Client: The target is Gp64 from Naesvirus, possibly just one domain: MPQPTNTELAARYKKLPVDQFTITELTDALGVEVSAALLGTSKRAVYTVRNTNVLGIERHKLLIDAVRSKETECRERLLFMLQRRERREASRAAKAARADDKQ

My starting antibody Fv: VH: QVQLQQPGAEVVKPGASVRLSCKASGYTFTDHDMNWVKQRPGQGLEWIGNIDPENGDTNHNEKFKSKATLTADTSSSTAYMQLSSLTSDDSAVYYCARAGEGGSGLDYWGQGTTLTVSS VL: DVQMTQSPASLSVSVGETVTITCRASENILLLLAWYQQKQGKSPQLLVYAASMLAAGVPSRFSGSGSGTQYSLKINSLQSEDFGSYYCQHYLKTPPTFGSGTKLEIK

Predicted complex (target, then binder):
């Protein structure tokens, strides 16, 4: 059973350079509200660019610069968001397994 | 083509209340928070508060929490600020200003209403 | 509350000169900073959001920069229409406070 996913995530995101973060990772590190405010766009549009992983070079740099300005806190926030996602996926998998057993 | 229309002036007596209006046009009123800003003659800008017109949620600068009541009427695309228990310190220009997309900066401003509190 | 310390309070300069106005926040505001211009007798107008992003229609002689707690507005090759008052504002959290302003006078 892969308990080490949280440990592996912590090790990865302790060392990964911020300029290698995806749009999803940058916006998880900042939060959607802060990201929308920085980009001057709606929260819906933030979710769109997270899905496409496409952002103009000036706005991409803006997110990188914001994360770098408070890097330790942003990396901790990113790790929290990734671990929360892992817990939610584990819960959905457990529900799906129970639904299959009722068939 | 975004416009925020405010009355130019209001004159009121001390102790009274007044309701200042800000009529928005040229955009979807419920998509942007409406902010209120105070400027006394020859002075800087003070943020009073804002309202989300979609759900009526408000935030206030603590200094103005008991002074100002913010409302919005989506059917008329109009934001309101009621100022109560007026004193001469309340004499100022009051602006409404729209928050930009995502809550970024105040991208459009009304012309301001000059409130004079006079005996 | 986040305190915004703006300097200078006033500045007298000639057309064609370069001007820098600074703003310091009492805590890291994550580049969530706007600059406004207010000409005499007029409403403020947004110049810059997100510390460095020019608002629509703003001339390229204006530029914003900064990070963390320190931010600047620069006006290259000052024009006669640039005189007035300038204000910074953070918008990280409530209340989104303004700086005290800089009055820019043409010499």
């Amino acid at each position: 059973m892969p308990q080490p996913t949280n440990t592996e995530l912590a090790a990865r995101y302790k060392k990964l350079p911020v300029d290698q973060f995806t749009i999803t990772e940058l916006t998880d590190a900042l939060g959607v509200e802060v990201s929308a405010a920085l980009l001057g766009t709606s929260k819906r549009a933030v979710y769109t660019v997270r899905n496409t992983n496409v952002l103009g070079i000036e706005r991409h740099k803006l997110l990188i610069d914001a994360v770098r300005s408070k890097e330790t806190e942003c990396r901790e926030r990113l790790l929290f968001m990734l671990q929360r996602r892992e817990r939610r996926e584990a819960s959905r998998a457990a529900k799906a397994a129970r639904a299959d057993d009722k068939q | 083509q975004v416009q925020l229309q405010q009355p130019g002036a209001e004159v009121v007596k001390p102790g009274a209340s007044v309701r200042l209006s800000c009529k928005a046009s040229g955009y979807t009123f419920t998509d942007h928070d409406m902010n209120w800003v105070k400027q006394r003659p020859g002075q800087g800008l003070e943020w009073i508060g804002n309202i989300d017109p979609e759900n009526g949620d408000t935030n206030h600068n603590e200094k103005f929490k008991s002074k100002a009541t913010l409302t919005a009427d989506t059917s008329s695309s109009t934001a309101y600020m009621q100022l109560s228990s007026l004193t001469s310190d309340d004499s100022a220009v009051y602006y409404c200003a729209r928050a930009g997309e995502g809550g970024s900066g105040l991208d459009y401003w009304g012309q301001g209403t000059t409130l004079t509190v006079s005996s | 509350d986040v305190q915004m310390t703006q300097s200078p309070a006033s500045l007298s300069v000639s057309v064609g000169e370069t001007v820098t106005i600074t703003c310091r926040a009492s805590e890291n505001i994550l580049l969530l900073l706007a600059w406004y211009q207010q000409k005499q007798g007029k409403s403020p107008q947004l110049l810059v959001y997100a510390a460095s992003m020019l608002a629509a229609g703003v001339p390229s002689r204006f530029s914003g920069s900064g990070s963390g707690t320190q931010y600047s507005l620069k006006i290259n090759s000052l024009q006669s229409e640039d005189f007035g008052s300038y204000y910074c504002q953070h918008y990280l959290k409530t209340p989104p406070t303004f700086g005290s302003g800089t009055k820019l006078e043409i010499k």

Consultant: All structures and binding outcomes here come from computation, not measurement.

Client: Numbering each chain sequentially, do VH E54→K and VL L30→I leave the target bound more firmly?

Consultant: Yes, more firmly, by prediction, so this becomes the baseline. VH 54, in CDR-H2, reverses charge but has no consistent target contact either way. VL I30, in CDR-L1, lies against target K70 as leucine did, while VL N28 loses its contact with K70 and VL L32 with target V34. The contacts don't explain the gain, and neither substitution can be credited alone.

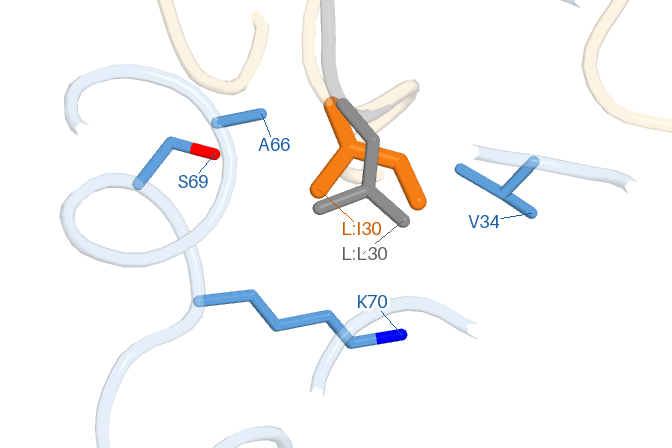
VL L30→I near target V34, A66, S69 and K70, with the old side chain gray, the new orange and the target's residues blue. The close-ups each come from a single predicted structure, whose polar contacts are dashed; some don't hold up in repeat predictions, and the text doesn't count them.

Client: Verdict on VH G102→D with VL I30→Y?

Consultant: Predicted to be highly detrimental, with no reliable placement on the target. In the baseline, G102 in CDR-H3 hydrogen-bonds backbone to backbone with target T41. Aspartate may restrict that loop, or tyrosine may crowd target K70.

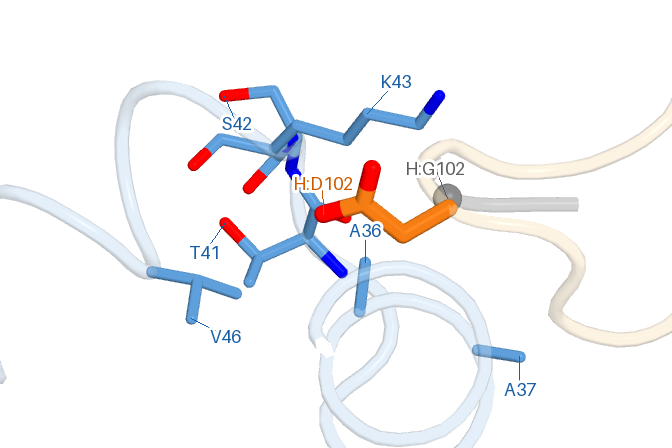
VH G102→D overlaid on the baseline pose, near target A37, T41 and S42.

Client: Is the variant with VL N28→V and VL L31→F a stronger binder?

Consultant: No, it's predicted to be far weaker, and its position is uncertain. N28 normally hydrogen-bonds to the backbone of target S69, which valine's side chain cannot do. L31 rests on helical target residues D65 and A66, where a ring may fit poorly.

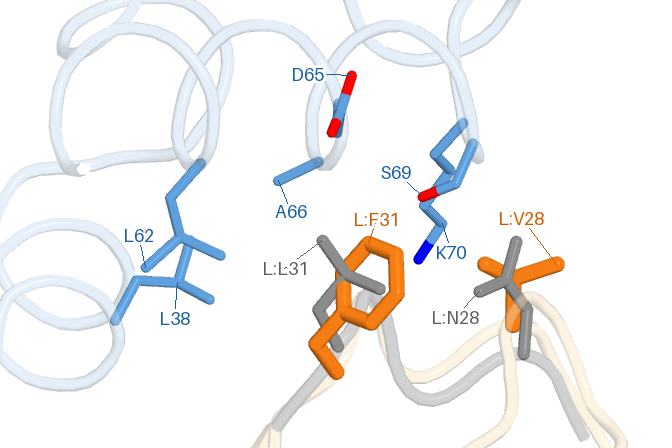
VL N28→V and L31→F near target D65, A66, S69 and K70.

Client: Does VH E101→Q strengthen or weaken the complex?

Consultant: It does neither in the model, so the baseline stays. Glutamine keeps glutamate's contact with target T41 and adds a hydrogen bond to the backbone of target S42, without evident benefit. The negative charge appears dispensable.

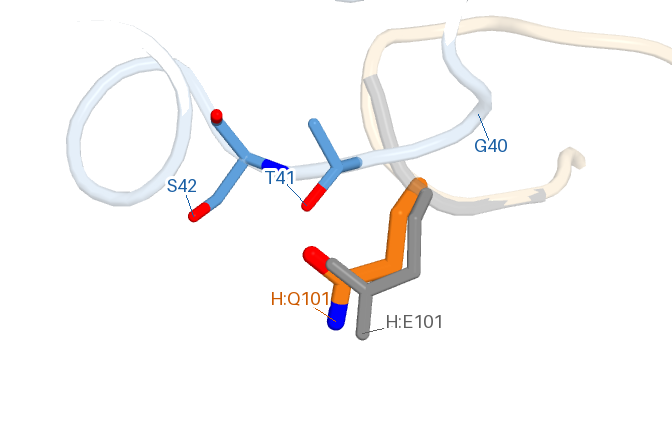
VH E101→Q beside target G40, T41 and S42.

Client: Would VH D33→Y with VL I30→L hold the target more firmly?

Consultant: No, much less firmly, the prediction says, with no trustworthy pose. D33, in CDR-H1, has no regular target contact. Leucine at VL 30 touched target K70 in the starting design, so I suspect the bulky tyrosine, though it isn't isolated.

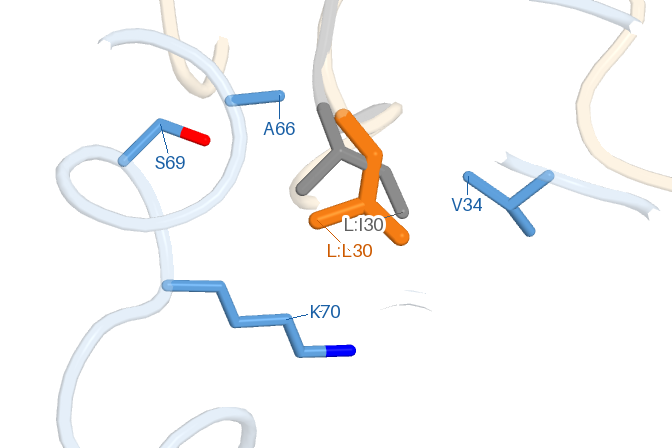
VL I30→L overlaid on the baseline pose, near target A66, S69 and K70.

Client: Your verdict on VH E101→I plus VL L32→Y?

Consultant: Severely detrimental, as modelled, and no dependable arrangement emerges. Isoleucine removes the polar group beside target T41. L32 sits against target A37 and L38, a nonpolar helical patch that suits leucine and may lack room for tyrosine.

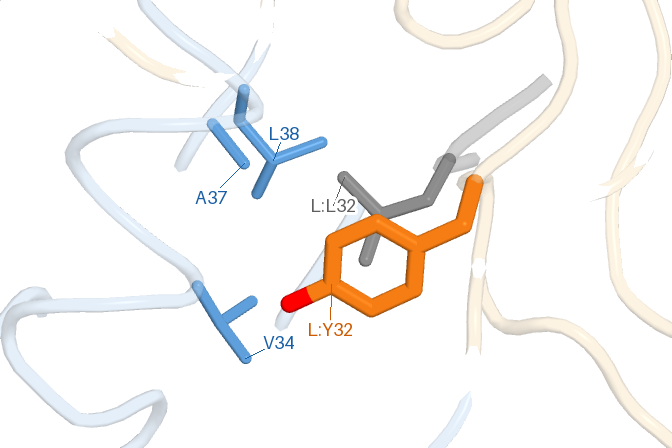
VL L32→Y overlaid on the baseline pose, near target V34, A37 and L38.

Client: Is the VH S104→D variant a stronger binder?

Consultant: No, it's expected to be much weaker. The CDR-H3 serine only grazes target A37 and G40. With aspartate the antibody binds in a different pose, where D104 lies near the similarly negative target E33. The original site may not accommodate a larger, charged group, and the new one looks repulsive.

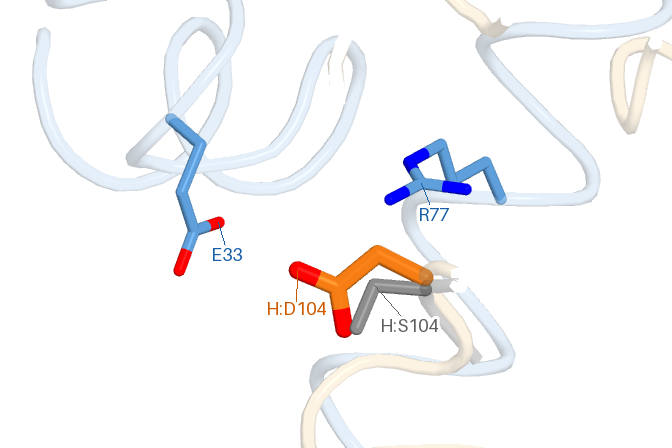
VH S104→D near target E33 and R77, with the baseline binder overlaid on the new pose.

Client: Does VL N28→Y strengthen or weaken the complex?

Consultant: It's predicted to weaken it. Asparagine's hydrogen bond to the target S69 backbone gives way to a glancing touch from tyrosine. As the only substitution, this suggests that the small amide's bond matters more than added bulk.

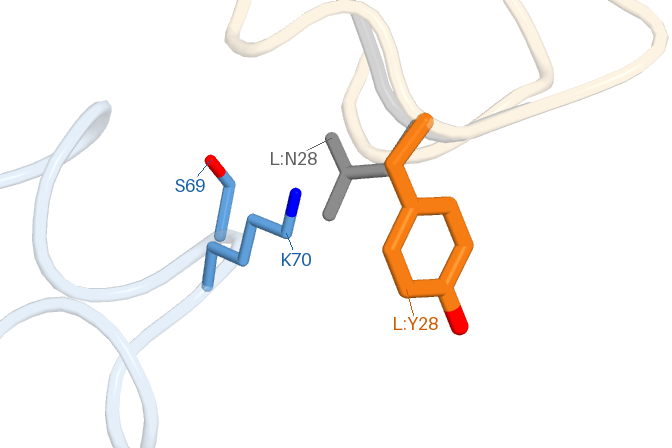
VL N28→Y beside target S69 and K70.

Client: I'm curious whether VL I30→P with VL Y91→L gives a firmer hold.

Consultant: No, a far looser one is predicted, without a credible pose. Proline may distort CDR-L1 where I30 meets target K70, while leucine removes the CDR-L3 ring that lies on target A37. Either could be responsible.

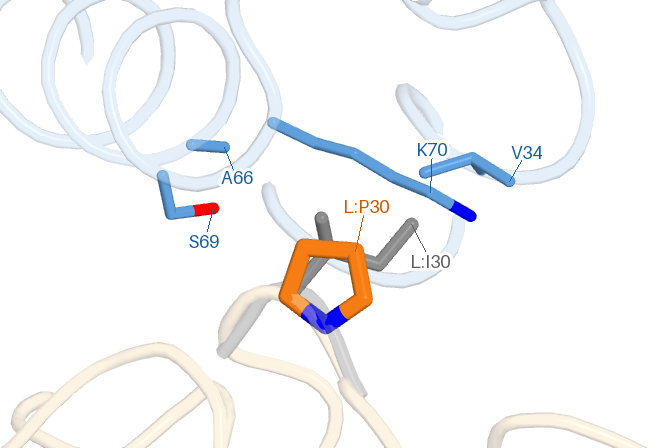
VL I30→P overlaid on the baseline pose, near target A66, S69 and K70.

Client: Verdict on VH S104→V with VL L31→M?

Consultant: Very detrimental, by prediction. Valine presses more fully on target A37 and G40 than serine did, and methionine reaches target L62 as well as D65 and A66. However, VL Y91 loses target A37, so the new contacts may come at the expense of the existing fit.

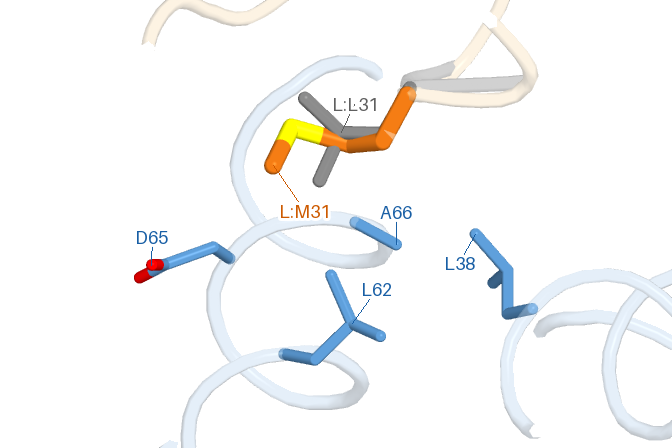
VL L31→M near target L38, L62, D65 and A66.

Client: Do VH E101→D and VH S104→T make a stronger binder?

Consultant: No, a much weaker one in the model. The shorter aspartate still meets target T41, and threonine settles against target G40, but VL Y91 again leaves target A37. Threonine and valine both branch near the backbone, which may nudge the tyrosine away, though each came with another substitution.

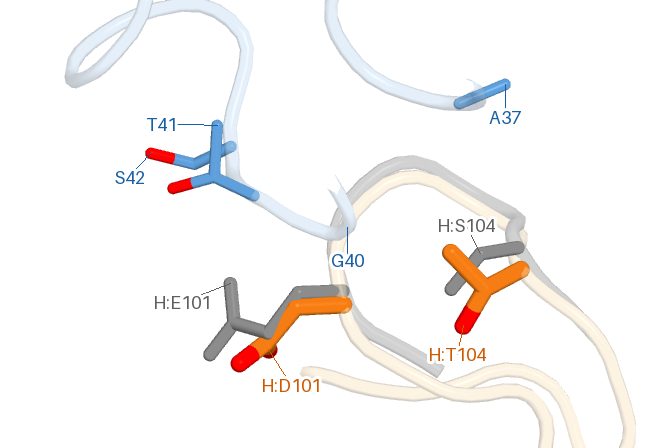
VH E101→D and S104→T near target A37, G40, T41 and S42.

Client: Does VH G103→K strengthen or weaken the complex?

Consultant: It's predicted to strengthen it, and this variant becomes the baseline. Glycine had no persistent target contact, and lysine just brushes target A37. VL I30 now meets target A66 too, and VL N28 regains target K70. Lysine may steady CDR-H3 or improve the charge balance, but its own contact explains little.

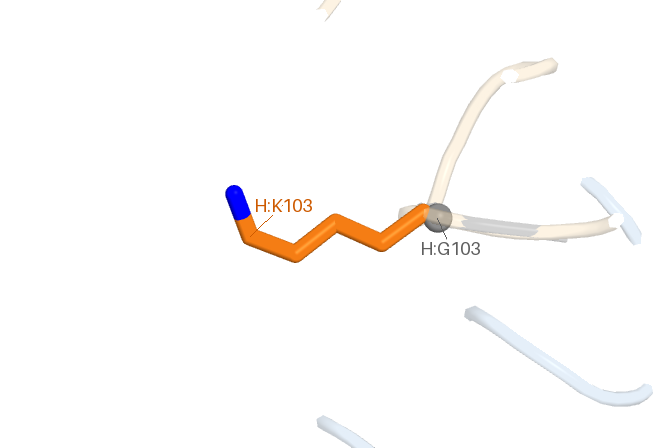
VH G103→K, with no target residue close enough to be drawn.

Client: Is the target held more firmly with VL L31→I and VL Y91→F?

Consultant: No, far less firmly, as computed, and the placement is unreliable. Isoleucine shifts the branch point of the side chain facing target D65 and A66, and phenylalanine drops the hydroxyl from the ring on target A37. Both look conservative, so exact shape or that hydroxyl may matter.

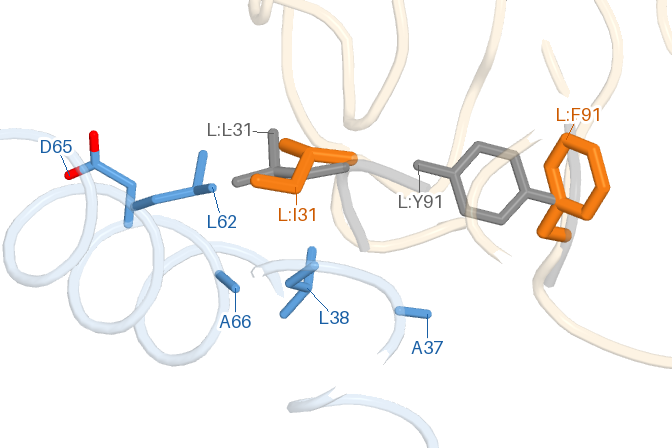
VL L31→I and Y91→F near target A37, L38, D65 and A66.

Client: Verdict on VH G102→N with VH S104→A?

Consultant: Strongly detrimental, according to the prediction. Asparagine still hydrogen-bonds to the target T41 backbone and adds contact with target A36, T41 and S42. Alanine skims target A37 and G40 as serine did. The contacts don't explain the drop, though glycine's flexibility or serine's hydroxyl may support the loop.

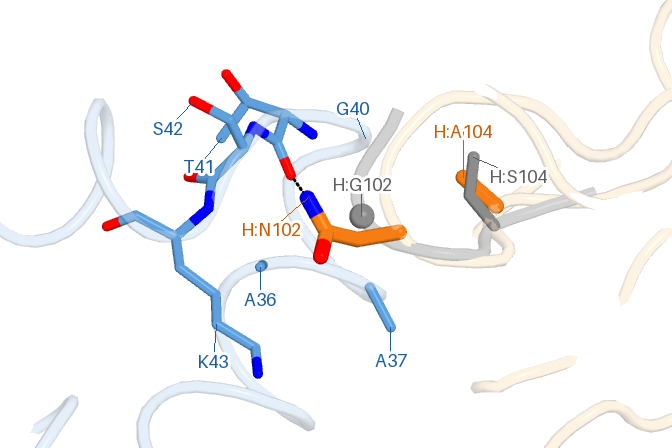
VH G102→N and S104→A near target A36, A37, G40, T41 and S42.

Client: Is the variant with VH G102→D and VL I30→L a stronger binder?

Consultant: No, it's predicted to be far weaker, with no convincing pose. I30 had rested against target A66 and K70, and leucine was tolerated there at the start. That points toward losing the glycine beside target T41, as every variant replacing it fares badly, although none does so alone.

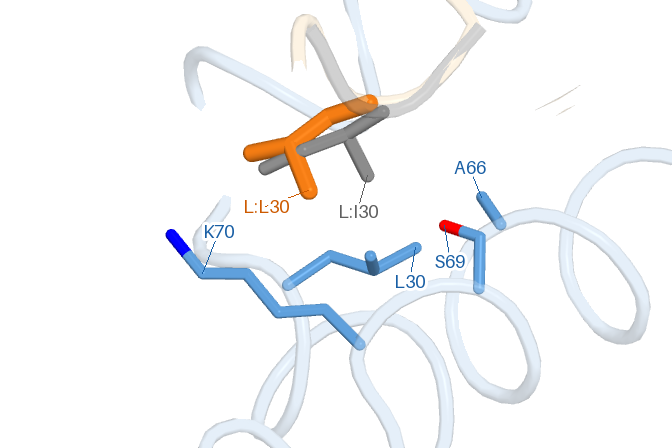
VL I30→L overlaid on the baseline pose, near target A66, S69 and K70.

Client: Which design is best overall?

Consultant: The one carrying VH E54→K, VH G103→K and VL L30→I. It is predicted to bind far better than the start, with a confidently modelled interface.

Its sequence: VH: QVQLQQPGAEVVKPGASVRLSCKASGYTFTDHDMNWVKQRPGQGLEWIGNIDPKNGDTNHNEKFKSKATLTADTSSSTAYMQLSSLTSDDSAVYYCARAGEGKSGLDYWGQGTTLTVSS VL: DVQMTQSPASLSVSVGETVTITCRASENIILLLAWYQQKQGKSPQLLVYAASMLAAGVPSRFSGSGSGTQYSLKINSLQSEDFGSYYCQHYLKTPPTFGSGTKLEIK

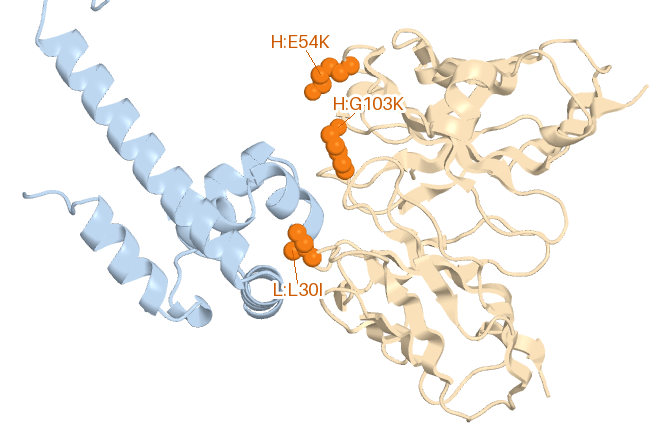
The final complex, with the target pale blue, the binder pale orange and side chains that differ from the start as orange spheres.

Client: What does this target want from a binder?

Consultant: The predictions favor compact nonpolar side chains against its helices: VL I30 on target A66 and K70, VL L31 on D65 and A66, and VL L32 on A37 and L38. VL Y91 also covers target A37. VL A50 meets target L38 and L62, and VL M53 meets E58 and L62, though neither is varied.

At the target's loops, they favor backbone hydrogen bonds, from VL N28 to target S69 and from VH G102 to target T41. They accept glutamate or glutamine at VH 101, and prefer lysine over glycine at VH 103 and serine at VH 104.

They disfavor aspartate at VH 104 and tyrosine at VL 28. With less certainty, because those substitutions come in pairs, they also argue against other aromatic rings in CDR-L1, replacing VH G102 or VL Y91, and branched residues at VH 104. Extra contact alone is no sign of better predicted binding here.